The problem at this site is how to cover a surface that is greasy in patches and polar in between. The target, a gamma-glutamylcyclotransferase family protein from Desulfobulbus, presents leucines and aromatic rings among loops, acidic side chains and backbone groups that need either water or a hydrogen-bonding partner. All structures and outcomes here were computed rather than measured, so the binding effects may be mistaken.

The target sequence: MNQFLFVYGTLKQGFPNHSLMKGAYCIGAGHTARKFAMYKHVVPYVIKGQAVTHIHGEVYSIHPSMLETLDLFEGNPVWNCRELVDVVLDADASQVSAWMYFSDTAVGDLVESGVYTRD

The starting minibinder, 92 residues long: DEFFDELFDELFKILKEEMKERIKEGGVPLTPELQEFLELMAKHFAARITSLVMEEMKKNPGLTEEEIEEMMRKIIQKVIDATIDFVVKQQQ

Predicted complex (target, then binder):
């Protein structure tokens, strides 16, 4: 049974690590229902404990086996954890429960918009 | 800035080469797809370790070079082991 994953960083379409999403089906763009803080130093770091802005990204339907690859990539349990969060889809404002990776450590500068962009 | 750029480059080189050597020693064919995956993982881990070191040095200005190197060595080994275990498991 497929699950949903919300990605907001380098796994997004057009970003360097998107190839790791091969085989996943993009549901569409969305944003987190709750507010978090995104920091950036080369890559983004999203912190649970700070309510700054909605985080923007993309929702994918993924086979559960992909979570093993993605957990390795995101450094779970070394640096990150993943939790289910509510995501509001941009196209129709519907909500889905999706996995999202969070960092224990804020690194770099605050991204006030909650939108990770390439430099 | 220059210190962290050099750290990233060195970590990327170490991670990439050590993971490739471990895969070869394990008898797993080093296909172009696997090489690409390992390079992607090495680059990502190098960036994350560099950022972690930067943050730790900010929090603890008294850290010695030896303490930083030991911290990095432990993390490097952990991520290499995790990657190799993952790759070997995929062969089964």
């Amino acid at each position: 049974m497929n699950q949903f994953l919300f990605v907001y960083g380098t796994l997004k379409q057009g970003f360097p690590n998107h190839s790791l999403m091969k085989g996943a089906y993009c549901i569409g763009a969305g944003h987190t229902a709750r507010k978090f803080a995104m920091y950036k130093h080369v890559v983004p770091y999203v912190i649970k404990g700070q309510a700054v802005t909605h985080i923007h990204g993309e929702v994918y339907s993924i086979h559960p086996s992909m979570l093993e690859t993605l957990d390795l990539f995101e450094g779970n349990p070394v640096w990150n954890c993943r939790e289910l969060v509510d995501v509001v889809l941009d196209a129709d404002a519907s909500q889905v429960s999706a996995w999202m990776y969070f960092s224990d450590t804020a690194v770099g500068d605050l991204v006030e918009s909650g939108v990770y962009t390439r430099d | 800035d220059e210190f962290f750029d050099e750290l990233f480059d060195e970590l990327f080189k170490i991670l990439k080469e050590e993971m490739k050597e471990r895969i070869k020693e394990g008898g797993v064919p080093l296909t172009p797809e696997l090489q690409e995956f390992l390079e992607l993982m090495a680059k990502h881990f190098a960036a994350r370790i560099t950022s972690l070191v930067m943050e730790e040095m900010k929090k603890n200005p008294g850290l010695t070079e030896e303490e930083i190197e030991e911290m990095m060595r432990k993390i490097i080994q952990k991520v290499i082991d995790a990657t190799i275990d993952f790759v070997v498991k995929q062969q089964q």

The binder's second helix ran across the target's Leu20, Leu72, Phe73 and Trp79 toward His41 and Val107, while its third helix lay beside Glu68, Leu72 and Val78. Each round was compared with the parent, the best design up to that point.

Carrying E55L+T83H+Q90D, the binder was predicted to attach far less firmly. Its Glu55 had rested against the target's Thr105, its Thr83 against Leu72, and its Gln90 had grazed Glu68. A bulky histidine might crowd that leucine, and an aspartate might repel the glutamate, but the variant had no reliable pose in which to check either idea.

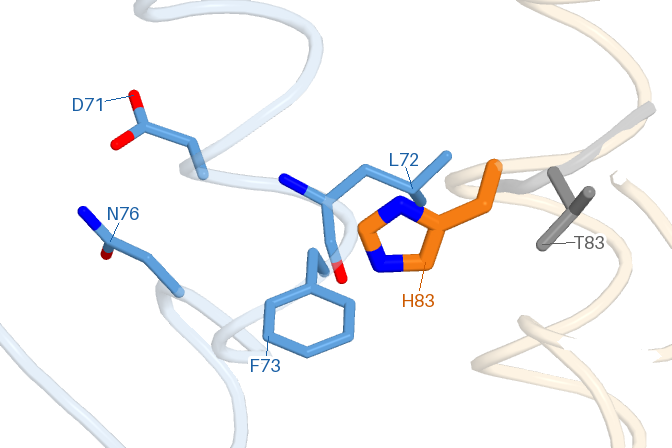
T83H near the target's Leu72 and Phe73, overlaid on the earlier design's pose, with the old side chain gray, the new one orange and target residues blue. Dashes in these pictures mark polar contacts in a single prediction; the text goes by what most predictions agree on, which may be fewer bonds.

In round two, A47T in the second helix strongly favored predicted binding, and the variant became the parent. The alanine had only brushed the target's Tyr45, whereas threonine lay against Val42. The binder's Phe4, in the first helix, also reached the target's His41 and Val42, although its Ser51 let go of Tyr45 and Val107. A small branched side chain probably filled space that alanine left empty.

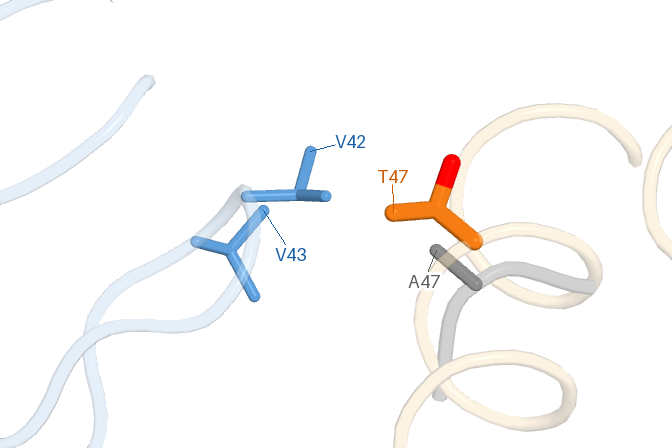
A47T beside the target's Val42 and Val43.

L40S greatly weakened modelled binding. The binder's leucine had covered the target's Leu20 and Phe73; serine merely skimmed Asn17, and the binder's Phe37 lost Leu20 too. Serine was presumably too short and polar to shield this hydrophobic patch.

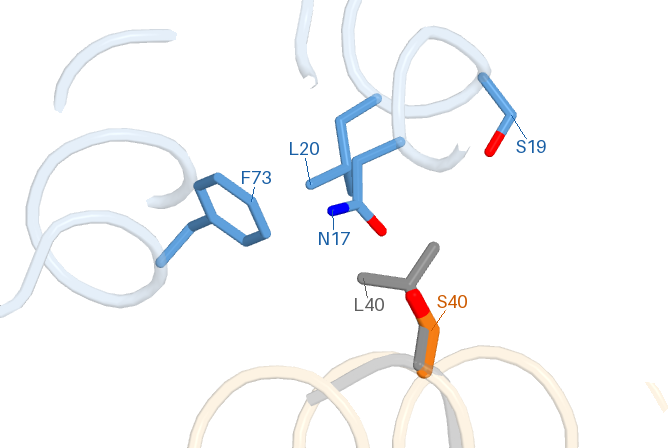
L40S with the target's Asn17, Leu20 and Phe73.

With F4I+E55R+F86W, the binder was expected to hold on far less firmly. In the parent, Phe4 met the target's His41 and Val42, Glu55 met Val107, and Phe86 spanned Glu68, Thr69 and Leu72. The variant found no convincing pose, so the responsible change could not be identified.

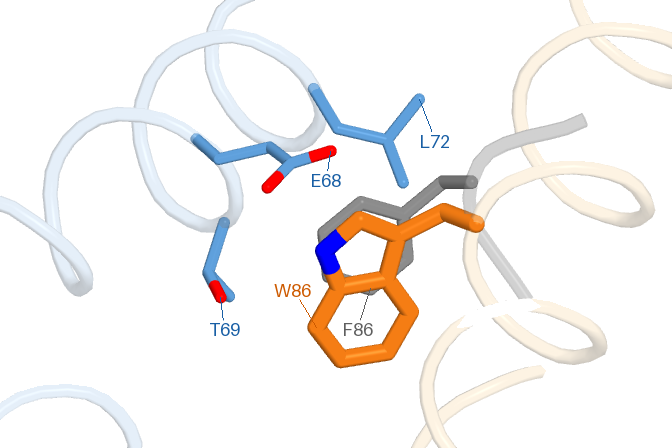
F86W near the target's Glu68, Thr69 and Leu72.

V79R, in the third helix, favored computed binding and was carried forward. Both the valine and the arginine touched the target's Trp79, while the binder's Phe4 slipped off His41 and Val42. Arginine can lay its long chain and flat, charged tip along an indole ring, which may have helped, though the contacts alone did not explain the gain.

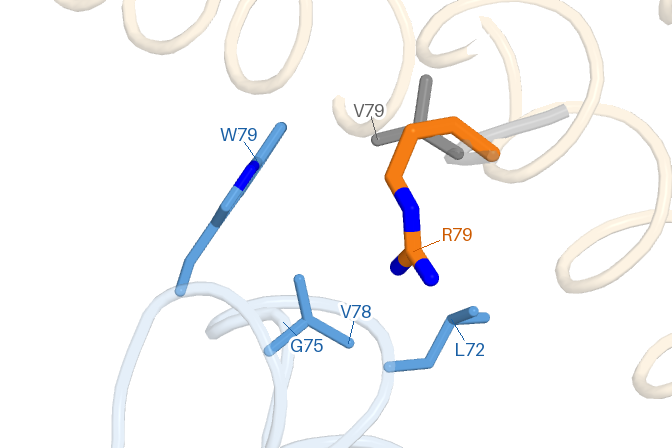
V79R with the target's Leu72, Gly75 and Trp79.

F45Y had essentially no effect on predicted binding, and the parent stayed. Either ring at this second-helix position leaned on the target's Trp79. The added hydroxyl found no steady partner, and the binder's Thr83 lost touch with Leu72.

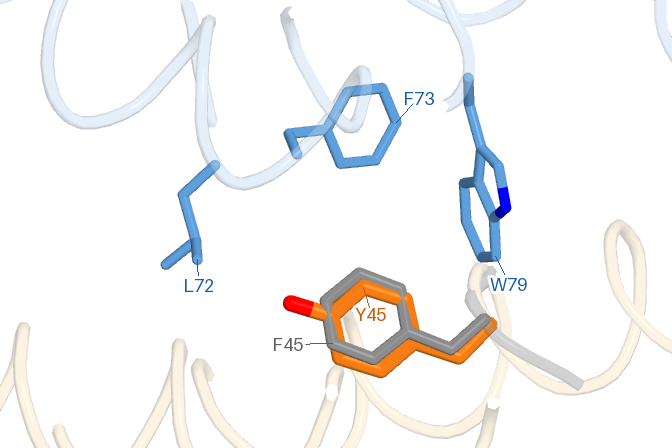
F45Y beside the target's Leu72, Phe73 and Trp79.

Carrying L40I+T50A+E55Y, the binder was predicted to attach more firmly, and all three changes were kept. Its Ile40 retained the target's Leu20 but gave up Asn17 and Phe73, and position 50 made no lasting contact before or after. Its Tyr55 covered Thr105 as well as the Val107 that glutamate had touched, plausibly because a broad ring suits that loop. Elsewhere the binder's Phe4 returned to His41 and Val42 and its Met41 gained Leu20, while its Met54 left His41. No single change could be credited.

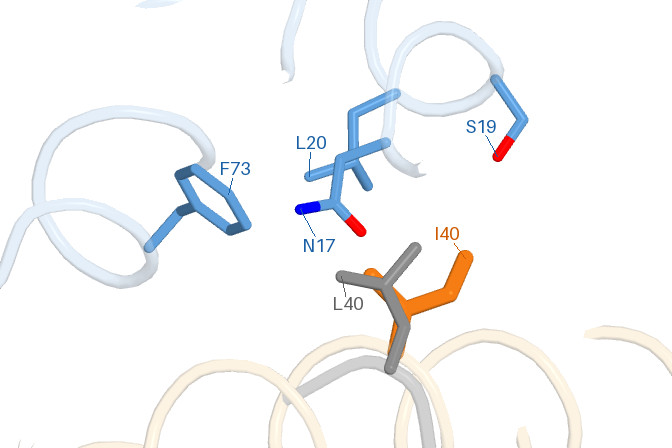
L40I with the target's Asn17, Leu20 and Phe73.

In round eight, M41L+F45Y+I75N+K78Q favored modelled binding and gave the next parent. The binder's Leu41 held the target's Leu72 and Phe73 but released Leu20. This time its Tyr45 hydrogen-bonded to the Leu72 backbone, with the ring still against Phe73 and Trp79. Its Asn75 hydrogen-bonded to Trp79, which isoleucine had scarcely reached, and its Gln78 met Val78, where lysine had made no steady contact.

The binder's Arg79 also bonded to the Leu72 backbone and lay against the target's Gly75, although its His44 lost a bond to the Phe73 backbone. Since F45Y alone had been neutral, any benefit from the hydroxyl probably depended on its new surroundings.

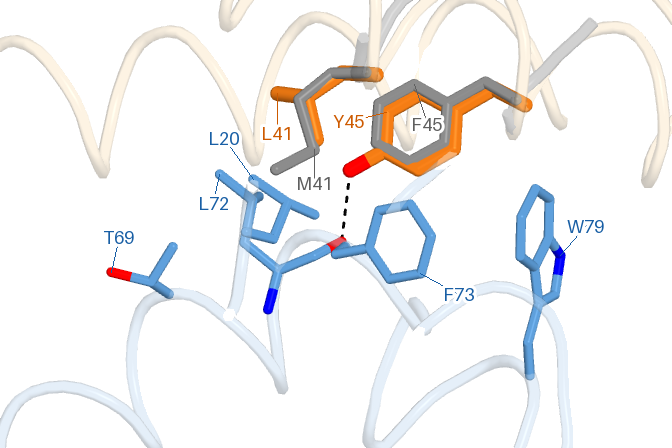
F45Y+M41L among the target's Leu20, Leu72, Phe73 and Trp79.

Q78E left computed binding about the same and was not kept. Glutamate touched the target's Val78 just as glutamine had, suggesting that this contact relied on their shared carbon chain more than on charge.

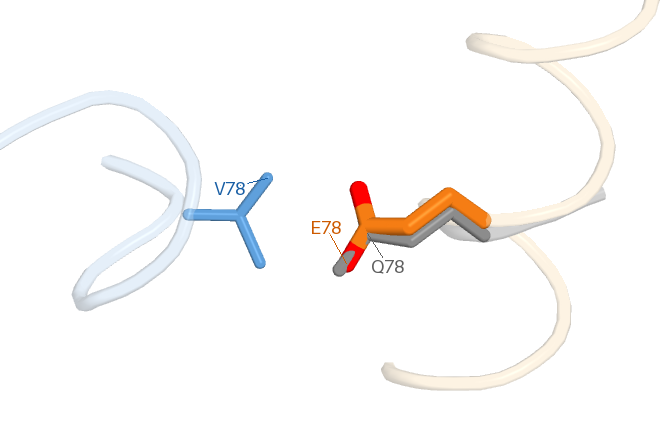
Q78E next to the target's Val78.

With Y55L+A82I+F86Y, the binder was expected to attach less firmly. Its Leu55 kept the target's Val107 but lost Thr105, and its Ile82 engaged Leu72 no better than alanine had. Its Tyr86 traded packing against Thr69 for a hydrogen bond, while its Arg79 lost the bond to the Leu72 backbone. The new polar contact apparently did not repay these losses.

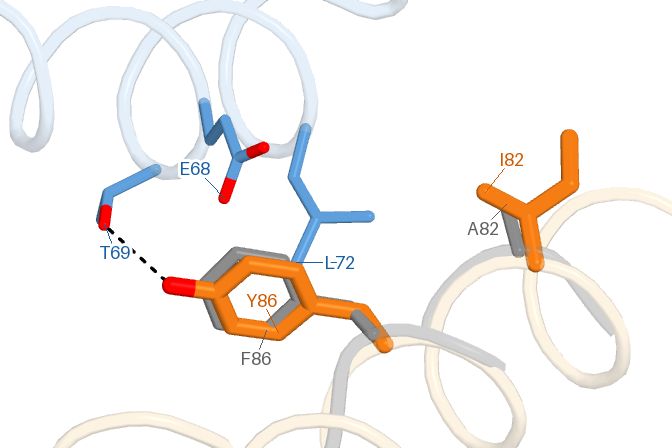
F86Y+A82I near the target's Glu68, Thr69 and Leu72.

N75D+R79K+T83S+F86Y, all in the third helix, strongly disfavored predicted binding. The binder's Asp75 lost the hydrogen bond to the target's Trp79, and its Lys79 kept that ring but lost Gly75 and the Leu72 backbone. Its Ser83 bonded to Trp79 instead, and its Tyr86 moved from Glu68 and Thr69 toward Asp71, Asn76 and Pro77. The binder seemed to have shifted, pulling its Tyr45 off Phe73 and Trp79, and the fresh contacts did not compensate.

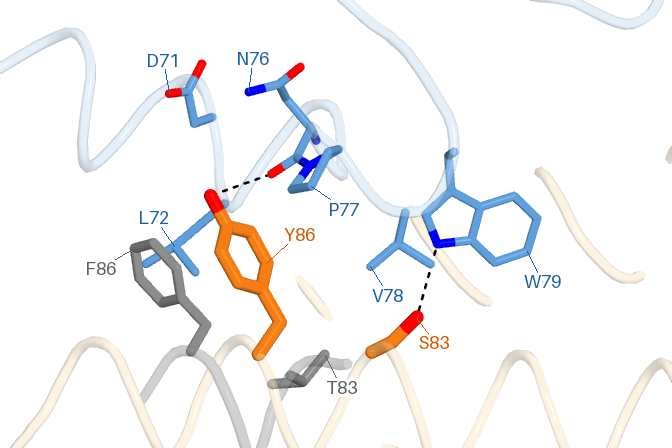
F86Y+T83S with the target's Leu72, Asn76, Pro77 and Trp79, the old binder superposed on the new pose.

F37H+R48Y+Y55A+T83L sharply weakened modelled binding. The binder's Phe37 had covered the target's Leu20, Thr69 and Leu72, and its Tyr55 had covered Thr105 and Val107; neither replacement held any steady contact. Its Tyr48 touched the target's Tyr45 and Trp79 as arginine had, and its Leu83 still only grazed Leu72. Stripping cover from both ends of the second helix was a likely cost, though the changes were not separated.

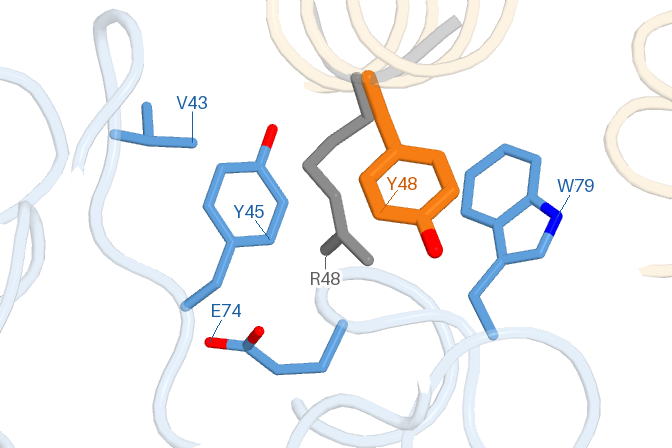
R48Y beside the target's Tyr45, Glu74 and Trp79.

Carrying R48Q alone, the binder was predicted to attach far less firmly. Arginine had bridged the target's Tyr45 and Trp79, whereas glutamine reached only Trp79. The binder's Gln78 also left Val78, and its Arg79 lost the backbone bond. Arginine's reach, and perhaps its positive charge near the target's Glu74, appeared to steady the wider interface.

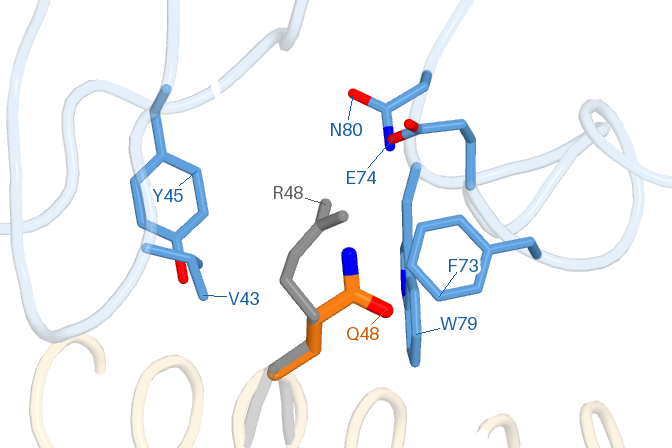
R48Q with the target's Tyr45, Glu74 and Trp79.

F4Y+Y45F+S51A+T83N heavily disfavored computed binding. The binder's Tyr4 kept the target's Val42 but lost His41, and its Ala51 could not hydrogen-bond to His41 as serine had. Its Phe45 gave up the Leu72 backbone bond and only skimmed the nearby rings, and its Arg79 lost that backbone too. Its Asn83 did gain Leu72. The missing hydroxyls may have mattered, but neither was removed alone in this parent.

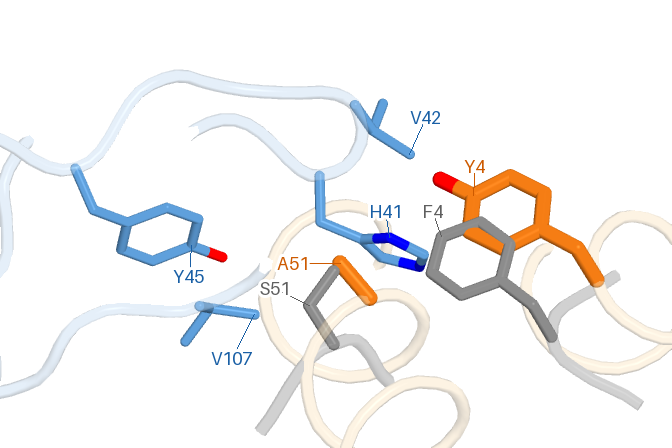
S51A+F4Y near the target's His41, Val42 and Tyr45.

Y55W made no real difference to predicted binding, so tyrosine stayed. Tryptophan kept the target's Val107, exchanged Thr105 for Gly108 and hydrogen-bonded to the Ala106 backbone. The loop seemed to accept either large ring.

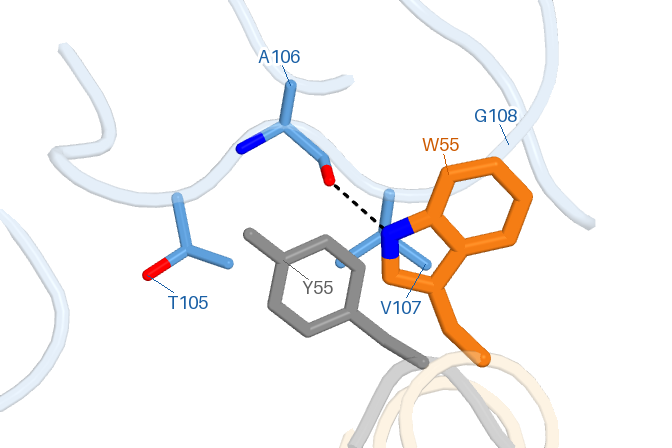
Y55W along the target's Thr105, Ala106, Val107 and Gly108.

With R48S+I49Y+F86M+K89Y, the binder was expected to attach much less firmly. Its Ser48 lost the target's Tyr45, its Tyr49 touched Trp79 as isoleucine had, and its Met86 lost Glu68. Position 89 made no stable contact either way, and the binder's Asn75 no longer bonded to Trp79. Given R48Q, shortening the arginine was a reasonable suspect.

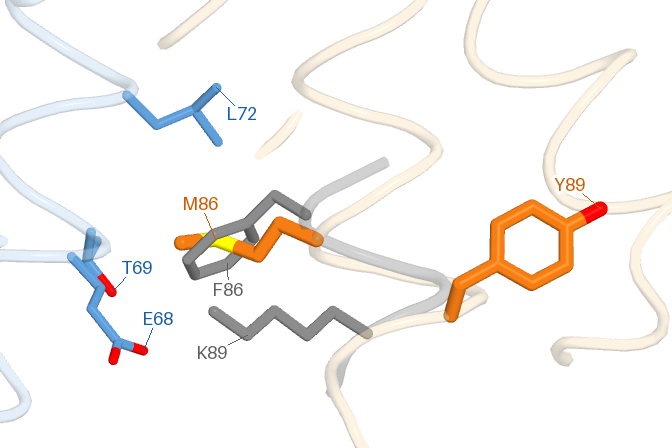
F86M+K89Y near the target's Glu68, Thr69 and Leu72.

S51N had a neutral influence on modelled binding and was not adopted. Serine had engaged only the target's His41; asparagine added bonds to that residue's backbone and to Tyr45, and reached Val107. The binder's Arg48 and Lys89 also formed salt bridges with Glu74 and Glu68, respectively. The richer contacts did not explain the flat result, though the cost of shedding water may have offset them.

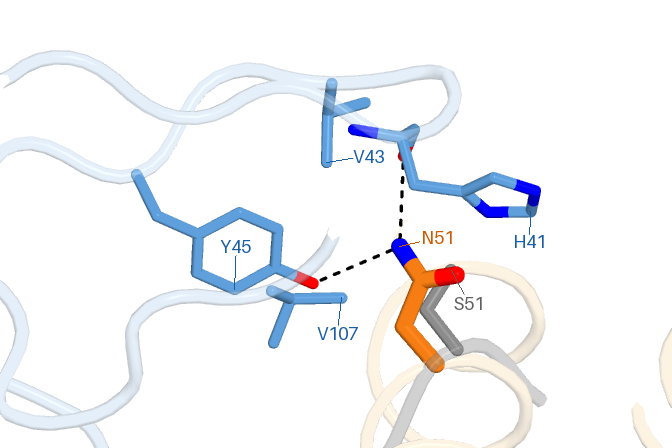
S51N with the target's His41, Tyr45 and Val107.

The best design was therefore that of round eight, carrying L40I+M41L+F45Y+A47T+T50A+E55Y+I75N+K78Q+V79R. It had a confidently modelled interface and was predicted to bind far better than the start.

Its sequence: DEFFDELFDELFKILKEEMKERIKEGGVPLTPELQEFLEILAKHYATRIASLVMYEMKKNPGLTEEEIEEMMRKNIQQRIDATIDFVVKQQQ

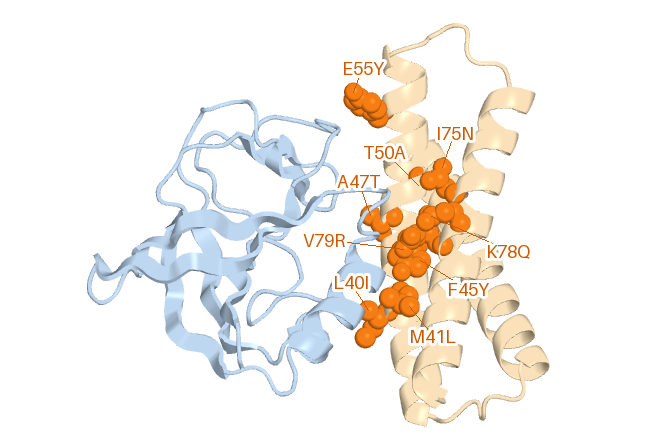
The whole final complex, with the target pale blue, the binder pale orange and side chains that differ from the start as orange spheres.

The predictions favor hydrophobic cover over the target's Leu20, Leu72 and Phe73, supplied by the binder's Phe37, Ile40, Leu41 and Phe86. Around the target's Trp79 they favor packing combined with hydrogen bonds: binder Tyr45 and Arg79 reaching the Leu72 backbone, Asn75 meeting the indole, and above all Arg48 spanning the target's Tyr45 and Trp79. Toward the target's His41, Val42 and Val107, they favor threonine at binder position 47, a small hydrogen-bonding residue at 51 and a large aromatic at 55. They argue against a small polar residue at 40 or a shorter side chain at 48 and, less certainly, against replacing Phe37 or Phe86. Extra hydrogen bonds or salt bridges alone did not ensure a predicted gain.